Antibody Fv design against a DUF1841 family protein

The binder covers a mostly helical surface on a DUF1841 family protein from Bacteroidota. Two helical stretches present a patch of aliphatic and aromatic side chains, bordered by polar residues and charged loops. All effects on binding described here, like the structures behind them, are computed rather than measured.

Target sequence: MNAKEVLKQQFMAIVNNQLREGEPPETALALQRLVGEGYAEADARAMIAQCVAVEIYQVMQNEEPFNLARYLRNLSNLPQTPEES

Starting Fv: VH: QVQLVQSGAEVKKPGASVKVSCKASGYNIDAYETNWVRQATGQGLEWMGGMFPRFNVTGYAQKFQGRVTMTTNTAISTAYMELSSLRSEDTAVYYCVRGDLVKFKGDFDAVFDPWGQGTLVTVSS VL: QSVLTQPPSASGTPGQRVTISCSGSSSNIGGFGVSWYQQLPGTAPKLLIYSNDQRPSGVPDRFSGSKSGTSASLAIGGLQSEDEADYYCAAGDDSSTDILVFGGGTRLTVL

Numbering is sequential along each chain, with no antibody scheme applied. Binder residues are marked heavy-chain or light-chain, and all others belong to the target. Each candidate is made from and compared with the working design, the best one so far.

1. Heavy-chain L101V shortens a CDR-H3 leucine that sits among target F11, I56, Y57 and M60. The candidate underperforms the starting design in silico and is dropped. It yields no reliable model of the complex, but the shorter, beta-branched valine probably cannot reach as far into this hydrophobic patch.

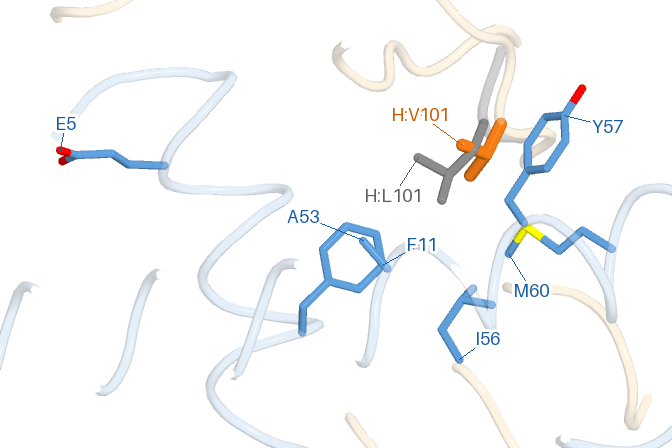
Heavy-chain L101V, with the old side chain in gray, the new one in orange and target residues, including F11, I56, Y57 and M60, in blue. Dashes in these pictures mark polar contacts in a single prediction; only those that persist from model to model count as bonds in the text.

2. Heavy-chain F108I replaces a CDR-H3 ring lying against target A53, V54 and Y57. Predicted affinity decreases, so phenylalanine stays. The binding geometry is uncertain, though a branched aliphatic group plausibly covers this helix face less well than a flat ring.

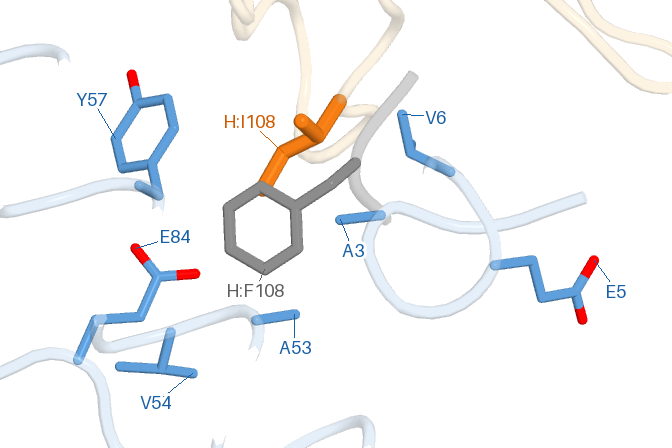
Heavy-chain F108I with target A53, V54 and Y57.

3. Heavy-chain F108Y adds a hydroxyl to the same ring on A53, V54 and Y57. Predicted affinity increases, and this becomes the working design. Tyrosine keeps the packing and hydrogen bonds to target E84, which likely explains the gain. Heavy-chain D107 and light-chain F32 also come into contact with target E5.

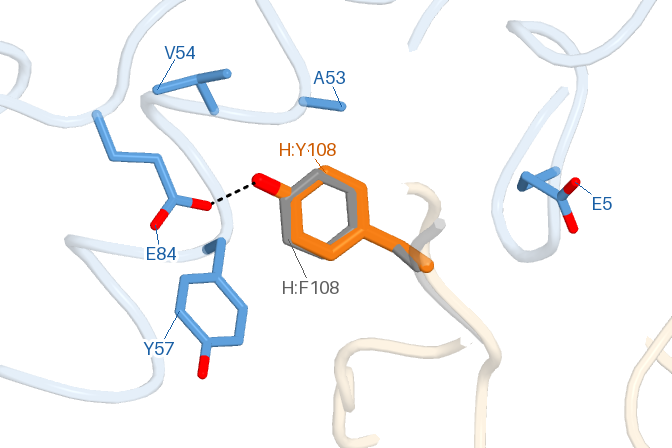
Heavy-chain F108Y with target A53, V54, Y57 and E84.

4. Light-chain T97G removes the side chain of a CDR-L3 residue whose backbone hydrogen bonds to target Q9. The edit is predicted to destabilize the complex and is set aside. No dependable structure emerges, so contacts cannot explain the loss.

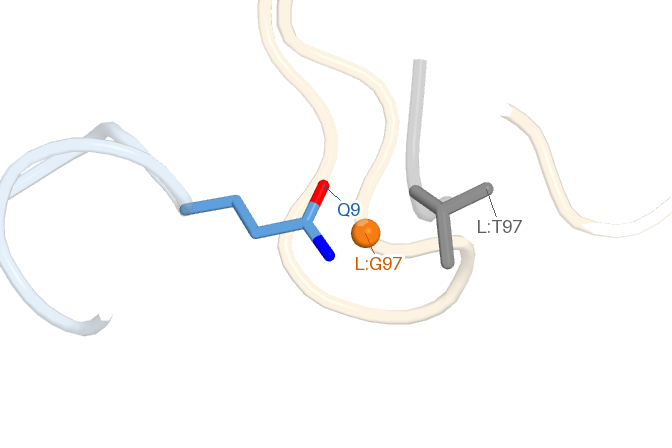
Light-chain T97G with target Q9.

5. Heavy-chain Y32H is combined with light-chain D94S/T97G. The CDR-H1 tyrosine rests on target M60 and hydrogen bonds to its backbone, while in CDR-L3 the aspartate has no lasting contact and the threonine backbone bonds to Q9. This candidate outperforms the working design in silico, and all three edits carry forward. Histidine stays on M60 without the hydrogen bond, serine remains free, and glycine keeps the Q9 bond. Heavy-chain R54 gains contact with V59 and the heavy-chain Y108 backbone bonds to K8. Heavy-chain D107 leaves E5, which may relieve repulsion between the acids, but no single edit can be credited.

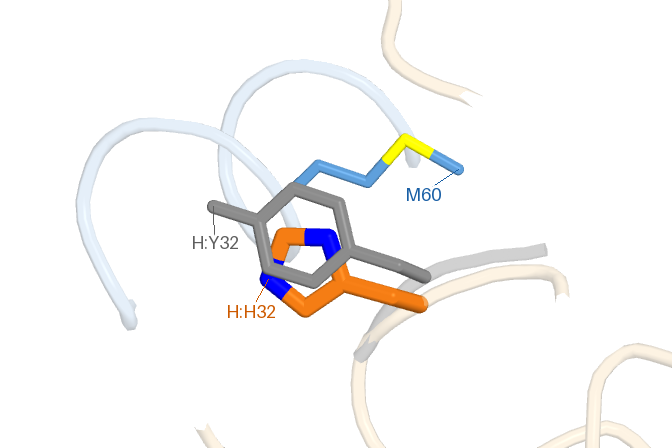
Heavy-chain Y32H with target M60.

6. Heavy-chain E33N alters a CDR-H1 glutamate that both lies against target Q10 and hydrogen bonds to it. Predicted affinity decreases, and glutamate is retained. Asparagine keeps the bond but loses the packing, and the binder shifts. Heavy-chain H32 now bonds to the M60 backbone and heavy-chain L101 meets L7, while heavy-chain Y108 loses its bond to K8. The longer glutamate may reach Q10 without forcing that rearrangement.

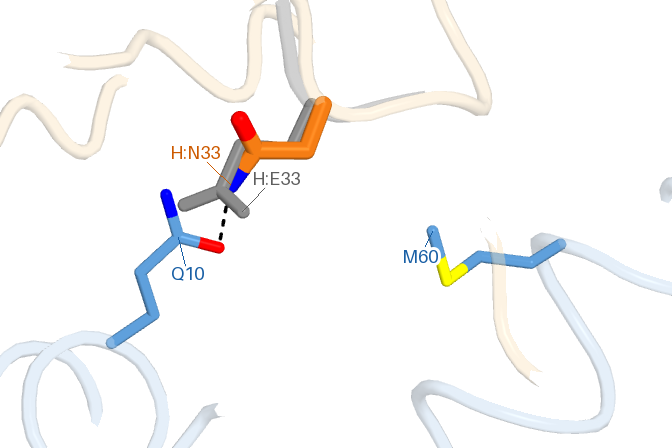
Heavy-chain E33N with target Q10 and M60.

7. Heavy-chain A31P changes a CDR-H1 alanine that only grazes target V59 and M60. Predicted affinity is essentially unchanged, and the working design stands. Proline packs against V59 and E63, and light-chain F32 reaches A3. These gains may be offset by the loss of the binder's backbone hydrogen bonds to K8 and Q9.

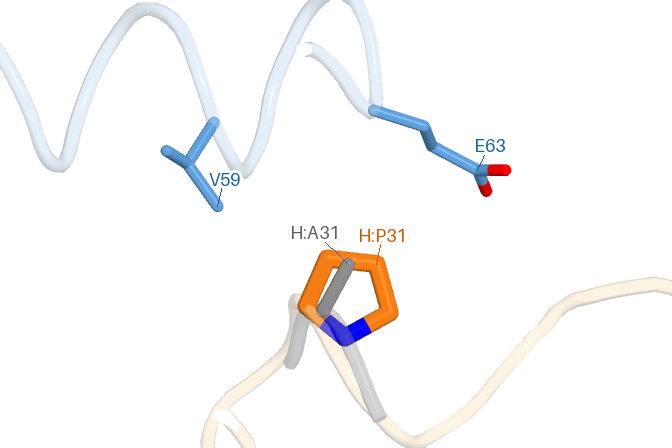
Heavy-chain A31P with target V59 and E63.

8. Heavy-chain L101F comes with light-chain S94D. The leucine contacts target F11, I56, Y57 and M60 and bonds to Q61 through its backbone, whereas the serine has no regular partner. The pair underperforms in silico and is discarded. Phenylalanine keeps F11, M60 and Q61 but trades I56 and Y57 for K8, and the aspartate touches K4. A poor fit of the ring in the leucine's site is plausible, although the two edits are not separated.

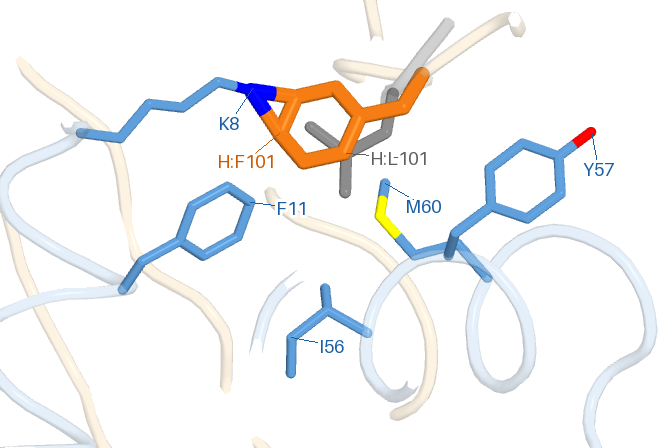
Heavy-chain L101F with target K8, F11, I56, Y57 and M60.

9. Heavy-chain D107P/Y108W changes neighbors in CDR-H3. The aspartate brushes target A3 and V6. The tyrosine covers A53, V54 and Y57 and hydrogen bonds to E84 and, through its backbone, K8. Predicted affinity decreases sharply, and neither edit is kept. The complex cannot be modelled with confidence. Proline may distort the loop, and the bulkier tryptophan lacks the hydroxyl for E84, so either could be responsible.

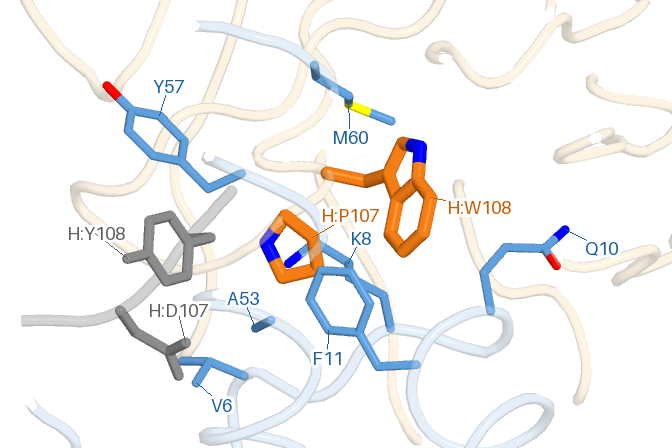
Heavy-chain D107P/Y108W laid onto the earlier design's pose, with target V6, K8, A53 and Y57.

10. Heavy-chain A31Y puts a large ring in place of the alanine that skims V59 and M60. It is predicted to stabilize the complex and joins the working design. Tyrosine spreads across target V59, E63 and E64, where the helix gives way to a loop. That coverage apparently outweighs the loss of the heavy-chain R54 contact with V59 and the light-chain G97 bond to Q9.

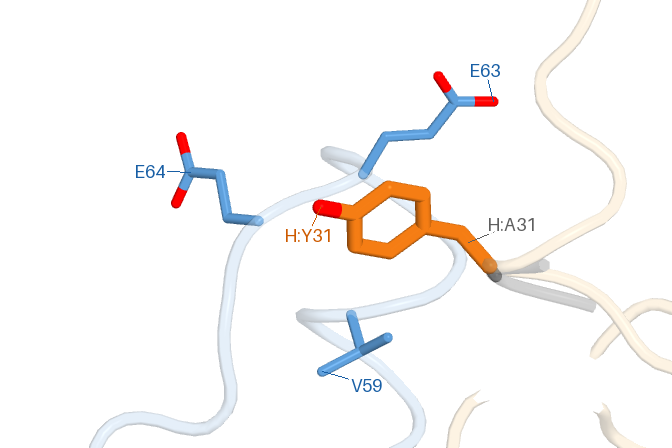
Heavy-chain A31Y with target V59, E63 and E64.

11. Heavy-chain F55Y is paired with light-chain Q54E. The CDR-H2 phenylalanine nestles against target I14, I56, V59 and F66, and the CDR-L2 glutamine makes no persistent contact. Predicted affinity increases, and both edits are adopted. Tyrosine preserves the packing and hydrogen bonds to the F66 backbone, while the glutamate stays unengaged. Heavy-chain Y31 and R54 gain contact with P65, heavy-chain H32 meets E63, and heavy-chain L101 loses its Q61 bond. A closer fit along the target loop is a likely reason, though neither edit is tested alone.

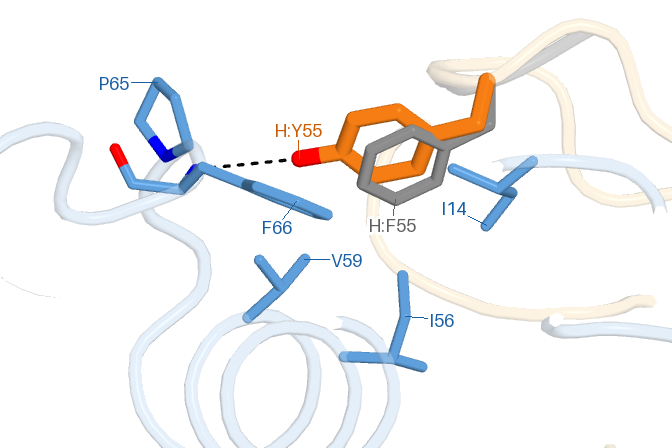
Heavy-chain F55Y with target I14, I56, V59, P65 and F66.

12. Heavy-chain Y31K/L101F/F104D replaces the tyrosine on V59, E63, E64 and P65, the leucine on F11, I56, Y57 and M60, and a CDR-H3 phenylalanine with no stable target contact. In silico, the candidate underperforms by a wide margin and is dropped. Its placement on the target is unresolved. Disturbing two packing sites at once could account for this, and the new aspartate might also alter the loop.

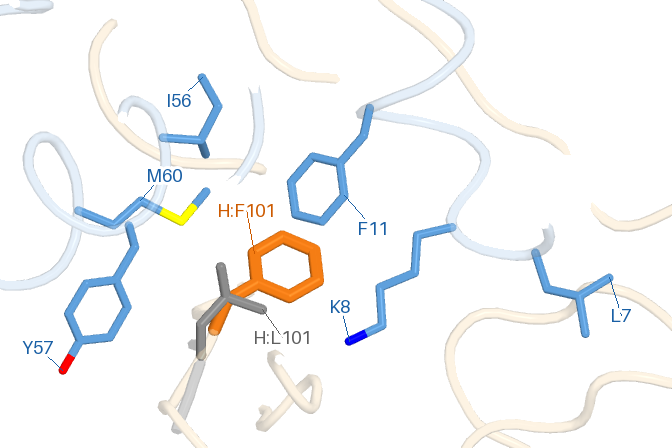
Heavy-chain L101F with target L7, F11, I56, Y57 and M60.

13. Heavy-chain H32Y restores the starting residue where histidine now touches M60 and E63 and hydrogen bonds to E63. The reversal is predicted to destabilize the complex strongly, so histidine remains. Tyrosine touches both residues but bonds to the M60 backbone instead. Heavy-chain N28 loses its backbone bond to E63, and heavy-chain Y31 loses P65. In this setting, the smaller ring seems to let CDR-H1 settle against the target loop.

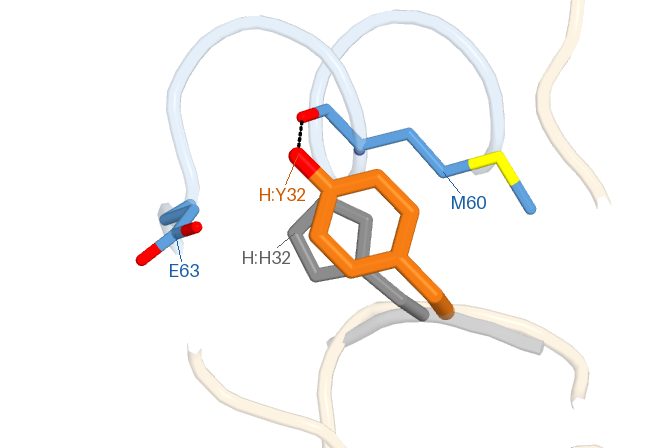
Heavy-chain H32Y with target M60 and E63.

14. Heavy-chain H32Y/L101Y/Y108F changes the histidine on M60 and E63, the leucine on F11, I56, Y57 and M60, and the tyrosine on A53, V54, Y57 and E84. A large decrease in predicted affinity leaves the working design as it is. There is no trustworthy structure to inspect, but the candidate undoes two individually favorable edits and puts a large polar ring in a hydrophobic site.

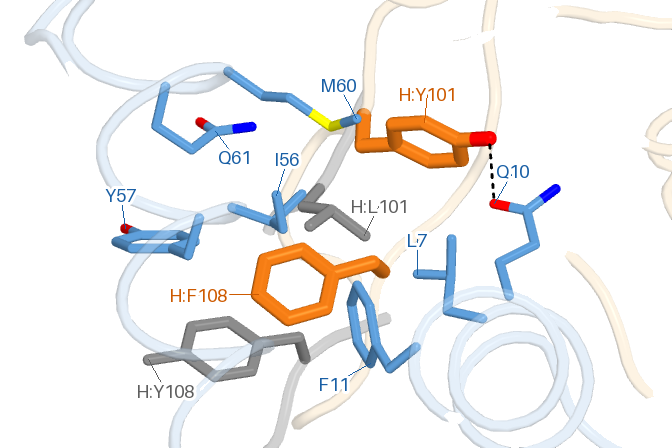
Heavy-chain L101Y/Y108F with target F11, I56, Y57 and M60.

15. Heavy-chain N56R accompanies light-chain D93Q. The CDR-H2 asparagine lightly touches target N17, and the CDR-L3 aspartate has no consistent partner. The candidate performs about as well as the working design in silico and is not adopted. Arginine bonds to N17 through its backbone and forms a salt bridge with E21, while glutamine just reaches V6. The salt bridge may do little more than repay the cost of desolvating and ordering its charged groups.

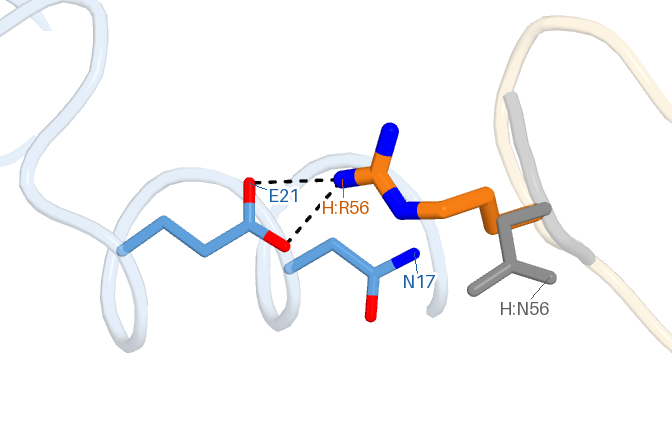
Heavy-chain N56R with target N17 and E21.

16. Heavy-chain D100N is made with light-chain I99L. The CDR-H3 aspartate has only glancing contact with M60 and Q61, and the CDR-L3 isoleucine does not reliably reach the target. Predicted affinity increases, and both edits are kept. Leucine packs against target V6 and L7, asparagine still grazes M60, and heavy-chain H32 loses its packing on E63. Leucine's different branching may bury more hydrophobic surface, and removing a charge may also help, but their shares are unknown.

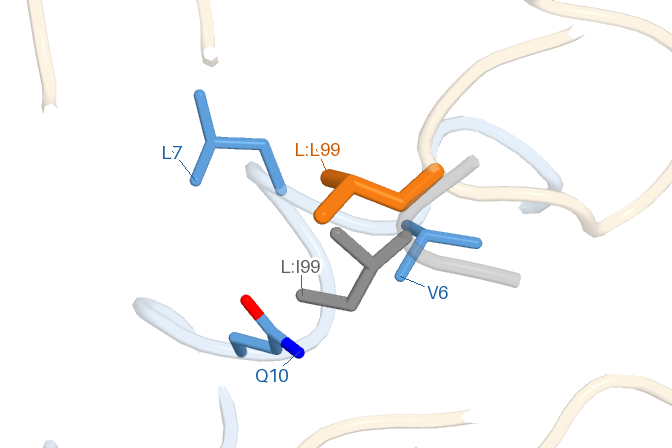
Light-chain I99L with target V6, L7 and Q10.

Candidate 16 is the best design overall. It carries heavy-chain A31Y/Y32H/F55Y/D100N/F108Y and light-chain Q54E/D94S/T97G/I99L, far outperforms the start in silico, and has a confidently modelled interface.

Final Fv: VH: QVQLVQSGAEVKKPGASVKVSCKASGYNIDYHETNWVRQATGQGLEWMGGMFPRYNVTGYAQKFQGRVTMTTNTAISTAYMELSSLRSEDTAVYYCVRGNLVKFKGDYDAVFDPWGQGTLVTVSS VL: QSVLTQPPSASGTPGQRVTISCSGSSSNIGGFGVSWYQQLPGTAPKLLIYSNDERPSGVPDRFSGSKSGTSASLAIGGLQSEDEADYYCAAGDSSSGDLLVFGGGTRLTVL

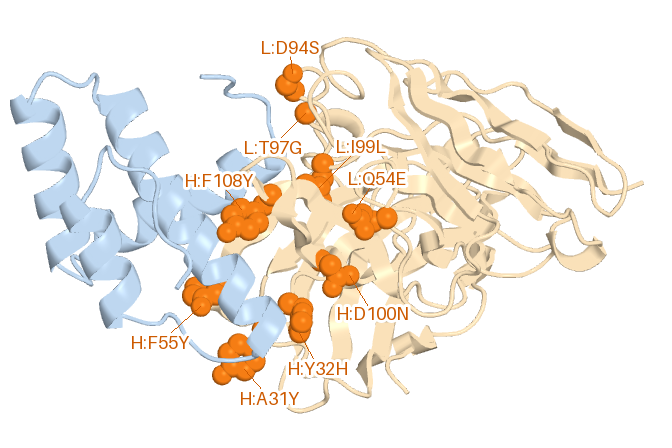
The whole final complex, with the target in pale blue, the binder in pale orange and side chains that differ from the start as orange spheres.

On the target's hydrophobic patch, the predictions favor leucine at heavy-chain 101, against L7, F11, Y57 and M60. Beside it they favor tyrosine at heavy-chain 108, whose ring covers A53 and Y57 while its hydroxyl reaches E84. Heavy-chain K103 and D107 add modelled salt bridges to E84 and K8.

From V59 to P65, the predictions favor a broad ring such as tyrosine at heavy-chain 31 and a compact histidine at heavy-chain 32 that bonds to E63. Glutamate at heavy-chain 33 suits Q10. Tyrosine at heavy-chain 55, on I14, I56 and F66, and leucine at light-chain 99, on V6 and L7, are supported only as parts of paired edits, and that tyrosine's bond to F66 is absent from the final model.

The predictions argue against valine at heavy-chain 101, and every candidate with an aromatic residue there also underperforms in silico, though always alongside other edits. They likewise disfavor losing the ring or hydroxyl at heavy-chain 108, returning heavy-chain 32 to tyrosine, and shortening heavy-chain 33 to asparagine.